Mutating a nanobody against a clostridial protein

The target was a nucleotidyltransferase substrate binding protein from Clostridium.

Target sequence: MGKRLGEKVSDFVKALARLDEALKKDITDDIIIDGIIQRFEFTFEQSWKVMKSYLEEQGIIDEEISPRSTIKIAYKHKIIVDGEIWIEMMLDRNRTSHMHDETIGRNIVERIRKSYIAEFNNLKAFLQTY

Starting nanobody, numbered sequentially along the chain: EVQLVESGGGLVQAGGFLRLSCELRGSTFSTYAMAWFRQAPGKEREFVAGMTEGAEYAEFVKGRFTISRDNAKSTVYLQMSSLKPEDTAIYFCARLSLLDDDPPPSAVLYWGRGTQVTVSS

Predicted structure:
């Protein structure tokens, strides 16, 4: 694992740990919902960037690519388990930058708990065994 | 288990209105990539309307139908107006693959059971 990739893996793992902490809190207060969403946004950003860095180190890509393209290629190369869920994450990340609707936010938190956190952990496990 | 549950079908006179609903149940997926298809007896299933970031419509819709969603209810709607007898069909809700960028009919992950729409003259 190269130094640049190792730094991005560390940043991603730290972001995920902070998201995990927020998910343990009581979500009755909508400030907690906002905190979870903010940490999800950052964790997702770190996750696709570490995928990109991994693909670059492997020589699979050598050009600027989008988060969507990064996810599709990562899925093709078995770096991530469920590409459909990762695209769902990307769409939720994009949606959060334009919303203040509490119901939408709570639905996103539910998807993070039930689905997205598992995918983040799958990526962490892949990177740690690389 | 993923389940798509359609409702709102029925018998209506030509020129009338219906609103079809599709609820996504038992799933962690959002309603971001949903579509409506229809199938008349003896015909192939055909695309009616789809919704990802924006709405797309088949040519025969011509502004008569509107697709919308309510993310809080995990529900997608098809508002149908100016109904014609040729709109008579079973209408199916579908969850599309987000990995497939092809226009409809694209790869469908899940189909609903369908709801009958009958338009009488």
């Amino acid at each position: 694992m190269g130094k640049r990739l190792g730094e991005k893996v560390s940043d991603f793992v730290k972001a995920l740990a902070r998201l995990d902490e927020a998910l343990k809190k009581d979500i009755t207060d909508d400030i907690i919902i906002d905190g979870i969403i903010q940490r999800f946004e950052f964790t997702f950003e770190q996750s696709w960037k570490v995928m990109k860095s991994y693909l670059e180190e492997q020589g699979i890509i050598d050009e600027e690519i989008s988060p969507r393209s990064t996810i599709k290629i990562a899925y093709k190369h078995k770096i991530i388990v469920d590409g459909e869920i990762w695209i769902e994450m990307m769409l939720d990340r994009n949606r959060t930058s334009h919303m203040h609707d509490e119901t939408i936010g709570r639905n996103i938190v539910e998807r993070i708990r039930k689905s997205y956190i598992a995918e983040f952990n799958n990526l962490k496990a892949f990177l740690q065994t690389y | 288990e993923v389940q798509l549950v359609e409702s709102g079908g029925g018998l209506v006179q030509a020129g009338g209105f219906l609103r079809l609903s599709c609820e996504l149940r038992g799933s962690t997926f959002s309603t971001y990539a949903m579509a409506w298809f229809r199938q008349a007896p003896g015909k192939e299933r055909e695309f009616v309307a789809g919704m990802t970031e924006g709405a797309e419509y088949a040519e025969f819709v011509k502004g008569r139908f509107t697709i919308s969603r309510d993310n809080a209810k995990s529900t997608v709607y098809l508002q149908m107006s100016s109904l014609k007898p040729e709109d008579t069909a079973i209408y199916f809700c579908a969850r599309l693959s987000l990995l497939d960028d092809d226009p409809p009919p694209s790869a469908v992950l899940y189909w609903g059971r369908g709801t009958q729409v009958t338009v009488s003259s």

No experiments stood behind these structures or binding outcomes; all were predictions.

The first mutant changed nanobody Thr28 to Asn, Leu98 to Val, Leu99 to Ala and Leu109 to Phe. In CDR1, Thr28 had rested against target Lys114 and Ser115. All three CDR3 leucines had met target Glu84, with Leu98 also touching target Arg68, Ile87 and Glu88, and Leu99 target Tyr75 and Gly83. With these mutations in place, predicted binding fell sharply. No reliable pose emerged, but shortening the neighboring Leu98 and Leu99 may have removed important packing. The starting sequence remained the working design.

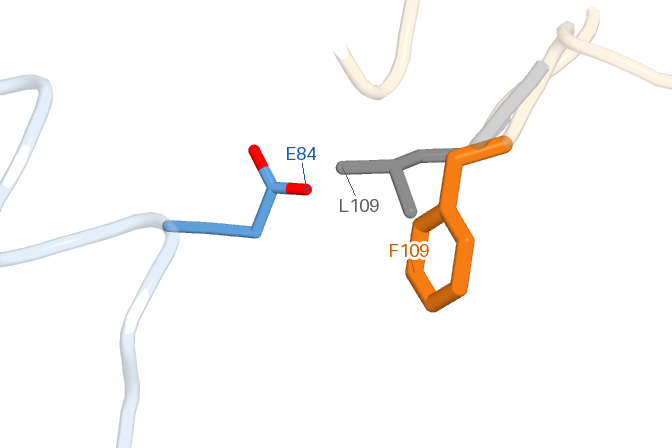
Leu109 to Phe near target Glu84, overlaid on the earlier pose, with the old side chain gray, the new one orange and the target blue. These views use one predicted model apiece and draw its polar contacts as dashes; the text counts only contacts that most of the models share.

Next came Phe29 to Tyr, Tyr32 to Leu, Pro103 to Gly and Val108 to Ile. In CDR1, Phe29 had leaned on target Glu84 and Glu88, and Tyr32 on target Leu91; the two CDR3 residues had no steady partner. Relative to the working design, predicted binding persisted about unchanged, and the mutations were dropped. Tyr29 only grazed target Glu88 and Leu32 lost contact, while nanobody Leu99 reached target Lys72, perhaps offsetting those losses.

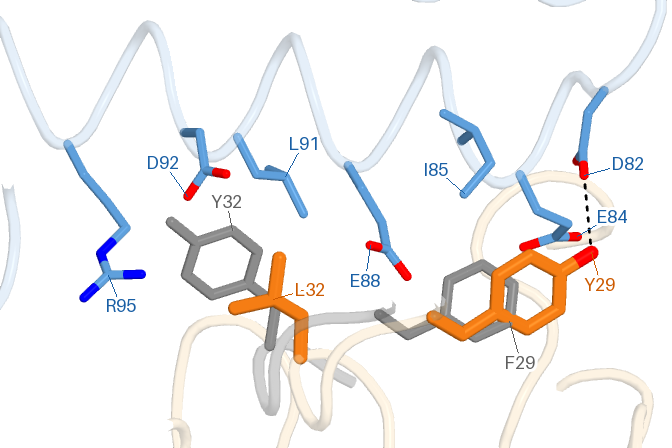
Phe29 to Tyr and Tyr32 to Leu, with target Glu84, Glu88 and Leu91.

The third mutant combined Glu53 to Gln, Ser97 to Ala and Leu98 to Phe. Glu53, in CDR2, had made no lasting contact. Ser97 had hydrogen-bonded to target Glu84, and the Leu98 backbone to target Arg68 and Glu84. With these changes, the modelled complex seemed far more loosely bound. Its geometry was uncertain, though a bulky ring at 98 may have disturbed the loop's fit.

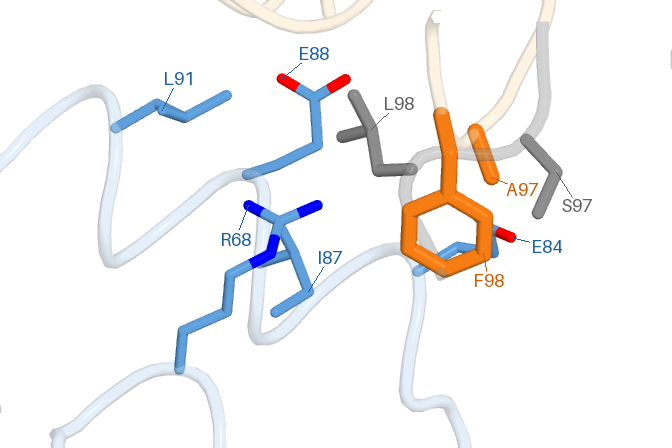
Leu98 to Phe and Ser97 to Ala, overlaid on the earlier pose beside target Arg68, Glu84 and Ile87.

Leu98 to Phe then appeared with Thr28 to Val, Phe29 to Ile and Ser97 to Asn. Thr28 had touched target Lys114 and Ser115, and the other three had gathered around target Glu84. With all four in place, predicted binding dropped steeply. The nanobody could not be placed with confidence, so the recurring mutations at 97 and 98 were only suspects.

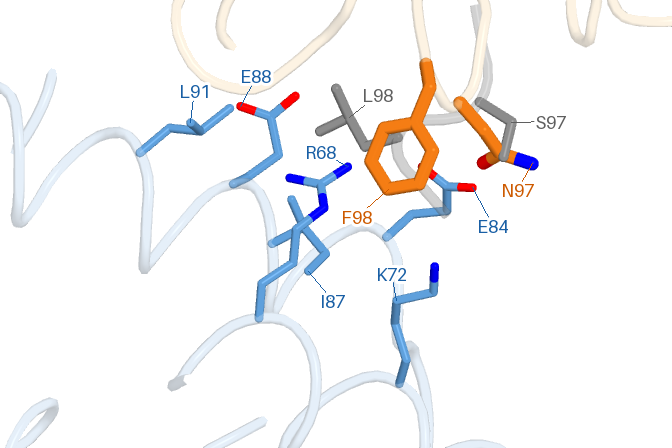
Leu98 to Phe and Ser97 to Asn, overlaid on the earlier pose near target Arg68, Glu84 and Glu88.

The fifth mutant carried Tyr32 to Trp, Arg95 to Gln, Leu98 to Pro and Asp101 to Tyr. Tyr32 had touched target Leu91, and Leu98 had supplied its backbone bonds. In CDR3, Arg95 had formed a salt bridge with target Glu88, and Asp101 had paired with target Arg68 and Lys72. Against the working design, computed binding deteriorated greatly. There was no trustworthy pose, but neutral residues cannot form salt bridges and proline has no backbone hydrogen to donate, so both losses plausibly contributed.

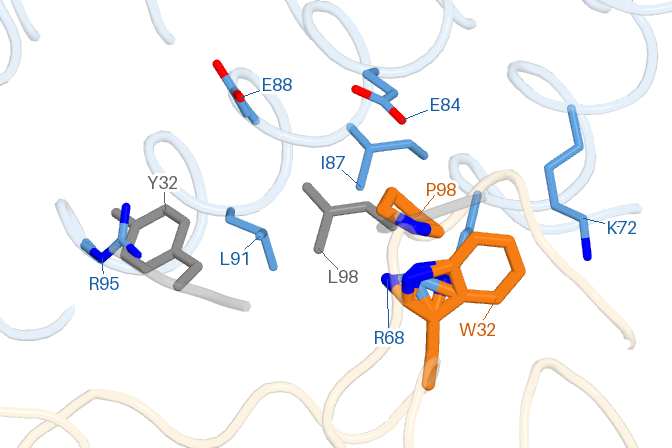
Leu98 to Pro and Tyr32 to Trp, with target Arg68, Glu84 and Leu91.

Then came Phe29 to Ser, Ser30 to Tyr, Ser97 to Asp and Leu98 to Val. Ser30 had held target Glu88 through both backbone and hydroxyl, and the others had all contacted target Glu84. With this set, the predicted complex looked much looser. No clear pose explained why, although Asp97 might have been repelled by target Glu84, and tyrosine could hardly copy serine's short reach.

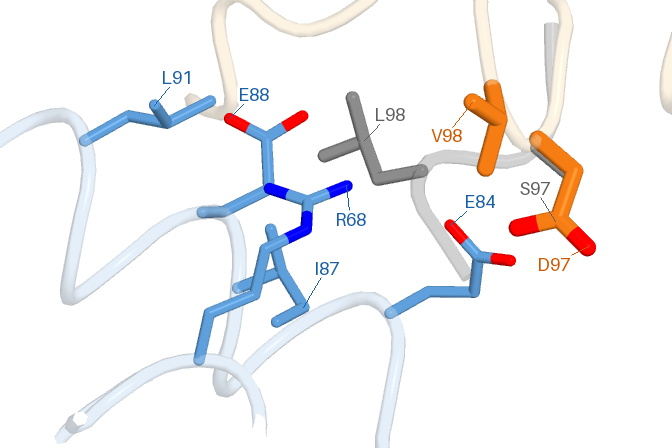
Leu98 to Val and Ser97 to Asp, overlaid on the earlier pose beside target Glu84, Ile87 and Glu88.

The seventh mutant changed Ser27 to Leu, Thr28 to Tyr, Ser30 to Thr and Ala107 to Asn. Only Thr28, against target Lys114 and Ser115, and Ser30, bonded to target Glu88, had made steady contacts. With these mutations in place, predicted binding rose, and this became the working design. Tyr28 hydrogen-bonded to target Asp82 and lay across target Glu84, Ile85 and Glu88. Thr30 still bonded to target Glu88 and also pressed against target Arg111. Leu27 brushed target Lys114 and Ser115, while Asn107 found no regular partner. The broad ring and threonine's extra methyl probably added packing, though neither was tested alone.

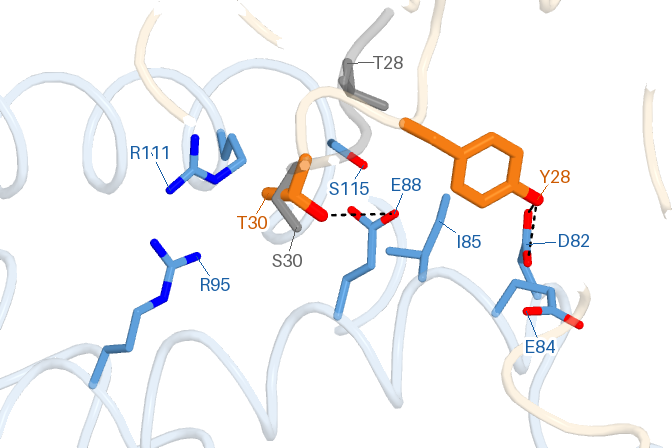
Thr28 to Tyr and Ser30 to Thr, with target Asp82, Ile85, Glu88 and Arg111.

In CDR3, the next mutations were Arg95 to Lys, Ser97 to Gly and Asp100 to Val. Nanobody Arg95 had paired with target Glu88 and Ser97 with target Glu84, while Asp100 had no stable contact. Relative to the working design, predicted binding improved, and all three were kept. Lys95 preserved the salt bridge, Gly97 and Val100 skimmed target Glu84, and the nanobody's framework Ala72 now met target Thr103. The serine's hydrogen bond thus appeared dispensable. Glycine may have let the loop settle, or removing a negative charge near target Glu84 may have eased repulsion.

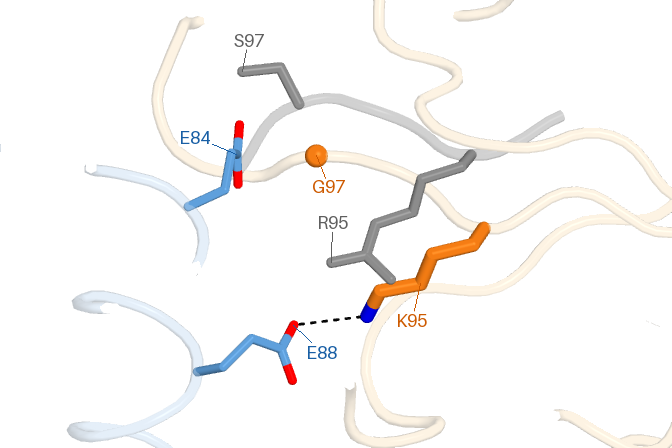
Arg95 to Lys and Ser97 to Gly, with target Glu84 and Glu88.

The ninth mutant changed Gly26 to His and Tyr32 to Phe in CDR1. Gly26 had lightly touched target Lys114, and Tyr32 had sat against target Leu91. With this pair, the modelled complex seemed more tightly bound, and both were carried forward. His26 made no steady contact, and Phe32 stayed on target Leu91. A ring without a hydroxyl may have suited that nonpolar partner, but the contacts did not clearly explain the gain.

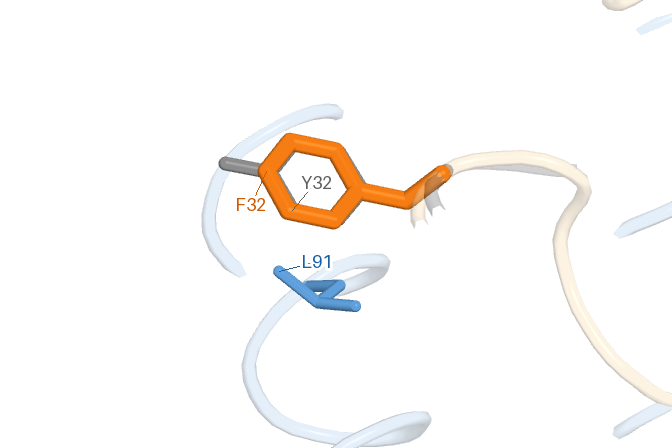
Tyr32 to Phe beside target Leu91.

Next were Tyr28 to Ile, Phe29 to Tyr, Phe32 to Leu and Asp101 to Asn. By then, Tyr28 had shifted onto target Glu110, Arg111 and Lys114. The phenylalanines had touched target Glu88 and Leu91, and Asp101 had bridged target Arg68 and Lys72. With these four in place, expected binding fell a long way. Ile28 met target Ser115 instead, and Asn101 lost contact. Tyr29 lay against target Ile85 and Glu88, and Leu32 against target Leu91 and Arg95. Since Tyr29 and Leu32 had been tolerated earlier, the missing ring at 28 and charge at 101 were likelier causes.

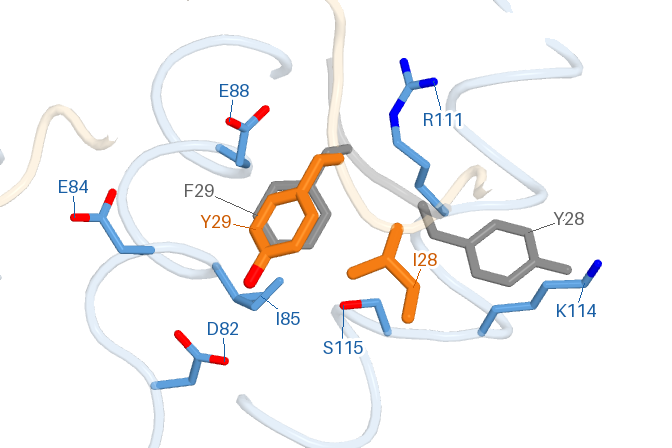
Tyr28 to Ile and Phe29 to Tyr, with target Ile85, Glu88, Arg111 and Ser115.

The eleventh mutant paired Phe29 to Tyr with Leu98 to Pro. Phe29 had rested on target Glu88, while Leu98 had touched target Ile87 and bonded through its backbone to target Arg68 and Glu84. Compared with the working design, predicted binding deteriorated severely. No dependable pose remained. Given the earlier tolerance of Tyr29, proline probably did the damage by constraining a backbone used for hydrogen bonding.

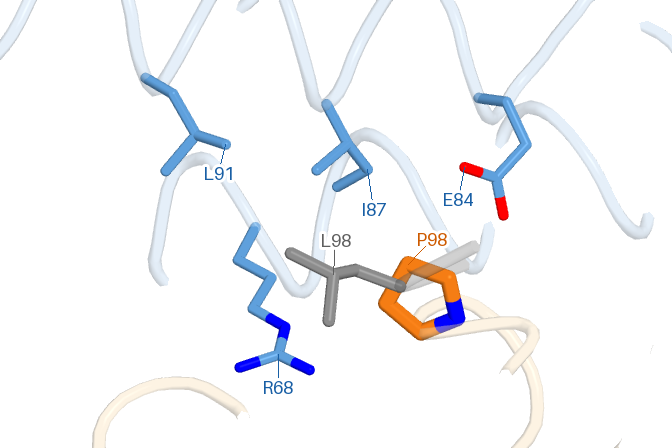
Leu98 to Pro, with target Arg68, Glu84 and Ile87.

Thr30 to Ser was then tried with Leu98 to Phe. Thr30 had bonded to target Glu88 and nestled against it and target Arg111, while the Leu98 side chain had met target Ile87. With both changes, the computed complex seemed far more loosely bound. The hydrogen bonds survived at both positions, but their packing vanished. Nanobody Tyr28 also traded target Glu110 for Ser115, and nanobody Ala72 lost a backbone bond to target Asn107. This suggested that side-chain shape mattered even where polar contacts held.

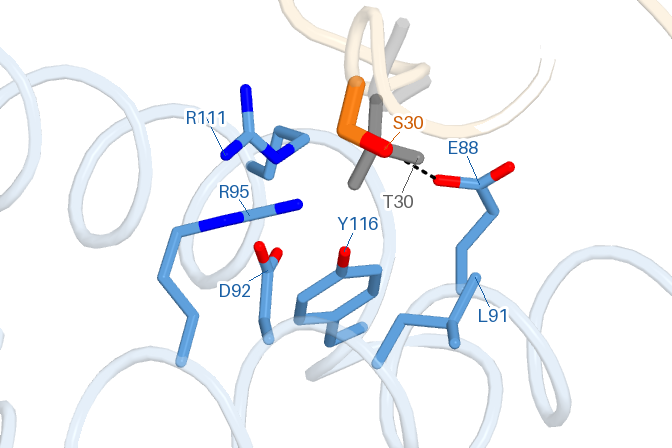
Thr30 to Ser, with target Glu88 and Arg111.

The thirteenth mutant carried Phe29 to Tyr, Thr30 to Lys, Phe32 to Glu and Leu98 to Ile. The old side chains had covered target Ile87, Glu88, Leu91 and Arg111. With these replacements in place, predicted binding fell heavily. No convincing pose was found, but lysine near target Arg111 risked repulsion, and glutamate was a poor chemical match for target Leu91.

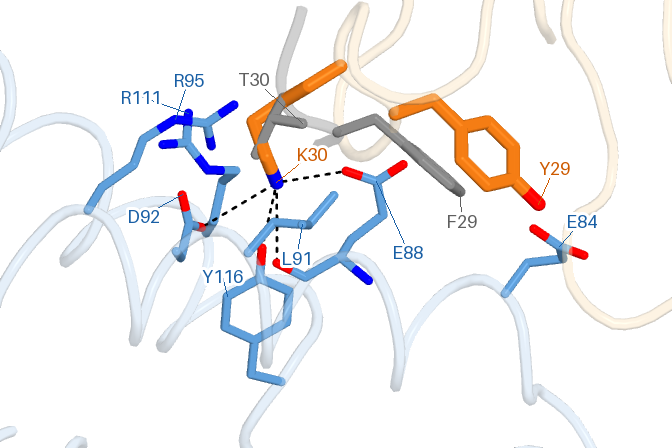
Thr30 to Lys and Phe29 to Tyr, with target Glu84, Glu88 and Arg111.

Another mutant joined Tyr28 to Gln with Leu109 to Trp. Tyr28 had lain along target Glu110, Arg111 and Lys114, and Leu109 against target Glu84. Relative to the working design, modelled binding deteriorated sharply. The pose was unresolved; losing the flat ring, crowding the interface with tryptophan, or both could have been responsible.

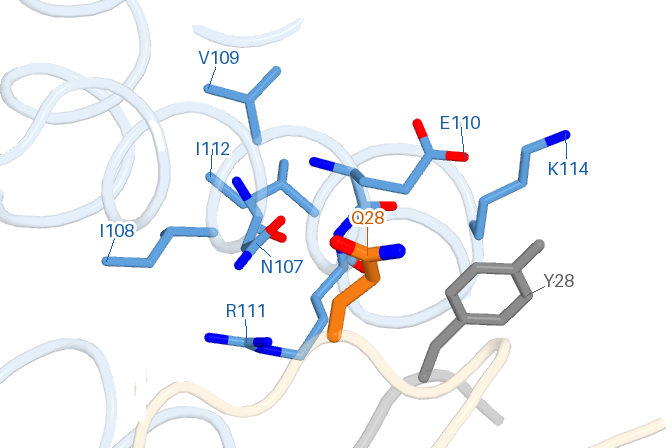
Tyr28 to Gln, overlaid on the earlier pose near target Glu110, Arg111 and Lys114.

The fifteenth mutant changed Tyr28 to Phe and Gly97 to Thr. Tyr28 had occupied that same patch around target Arg111, and Gly97 had just grazed target Glu84. With these two, the predicted complex appeared much more loosely bound. Phe28 moved to target Ser115, and Thr97 hydrogen-bonded to target Glu84. Nanobody Leu98 and Leu99 gained some packing but lost their backbone bonds to that glutamate, and Ala72 lost its bond to target Asn107. The branched threonine may have displaced the loop, though the missing tyrosine hydroxyl could also have mattered.

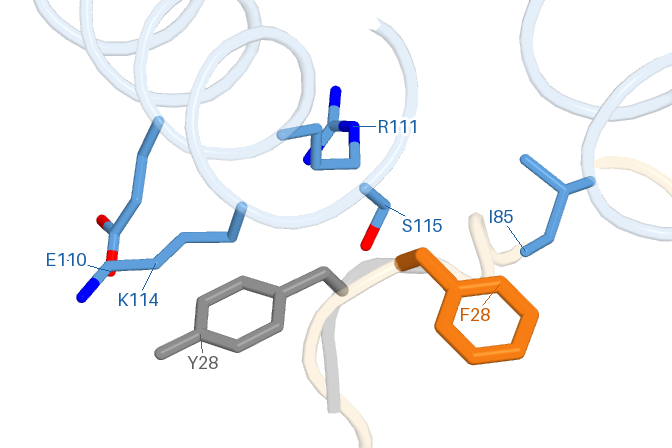
Tyr28 to Phe, with target Glu110, Arg111, Lys114 and Ser115.

Tyr28 to Ile was then combined with Thr30 to Ser. Both old residues had touched target Arg111, with Tyr28 extending to target Glu110 and Lys114 and Thr30 holding target Glu88. With this pair in place, predicted binding fell steeply. Ile28 scarcely reached target Ile85 and Ser115, whereas Ser30 bonded to target Glu88 and Arg95 and still touched target Arg111. Lost tyrosine packing seemed the likelier explanation.

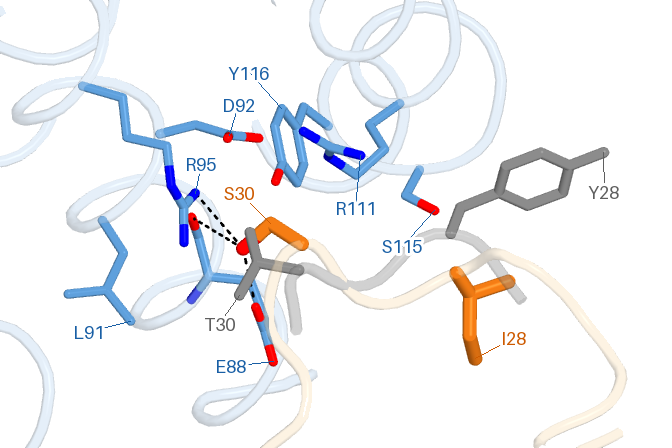
Thr30 to Ser and Tyr28 to Ile, with target Glu88, Arg95, Arg111 and Ser115.

The best design overall was therefore the ninth mutant, predicted to bind far better than the start, with a confidently modelled interface. It carried Ser27 to Leu, Thr28 to Tyr, Ser30 to Thr and Ala107 to Asn; then Arg95 to Lys, Ser97 to Gly and Asp100 to Val; and then Gly26 to His and Tyr32 to Phe.

Final sequence: EVQLVESGGGLVQAGGFLRLSCELRHLYFTTFAMAWFRQAPGKEREFVAGMTEGAEYAEFVKGRFTISRDNAKSTVYLQMSSLKPEDTAIYFCAKLGLLVDDPPPSNVLYWGRGTQVTVSS

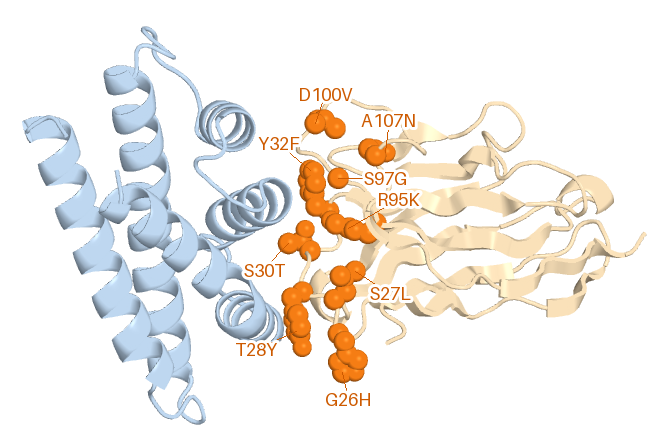
The whole final complex, with the target pale blue, the nanobody pale orange and the mutated side chains as orange spheres.

Taken together, the predictions favored a nanobody gripping the target helix around Glu84 and Glu88. In CDR1, they favored tyrosine at 28 against target Glu110, Arg111 and Lys114, threonine at 30 for both bonding and packing with target Glu88, and phenylalanines at the more forgiving 29 and 32. In CDR3, they favored a positive charge at 95 for target Glu88, a negative one at 101 for target Arg68 and Lys72, and glycine at 97. Leucines at 98, 99 and 109 supplied packing, with the first two offering their backbones to target Glu84.

The predictions disfavored every mutant that replaced nanobody Leu98 or Tyr28, even conservatively, or removed a salt-bridging charge. Because mutations always came in groups, these preferences were inferred from combinations rather than established residue by residue.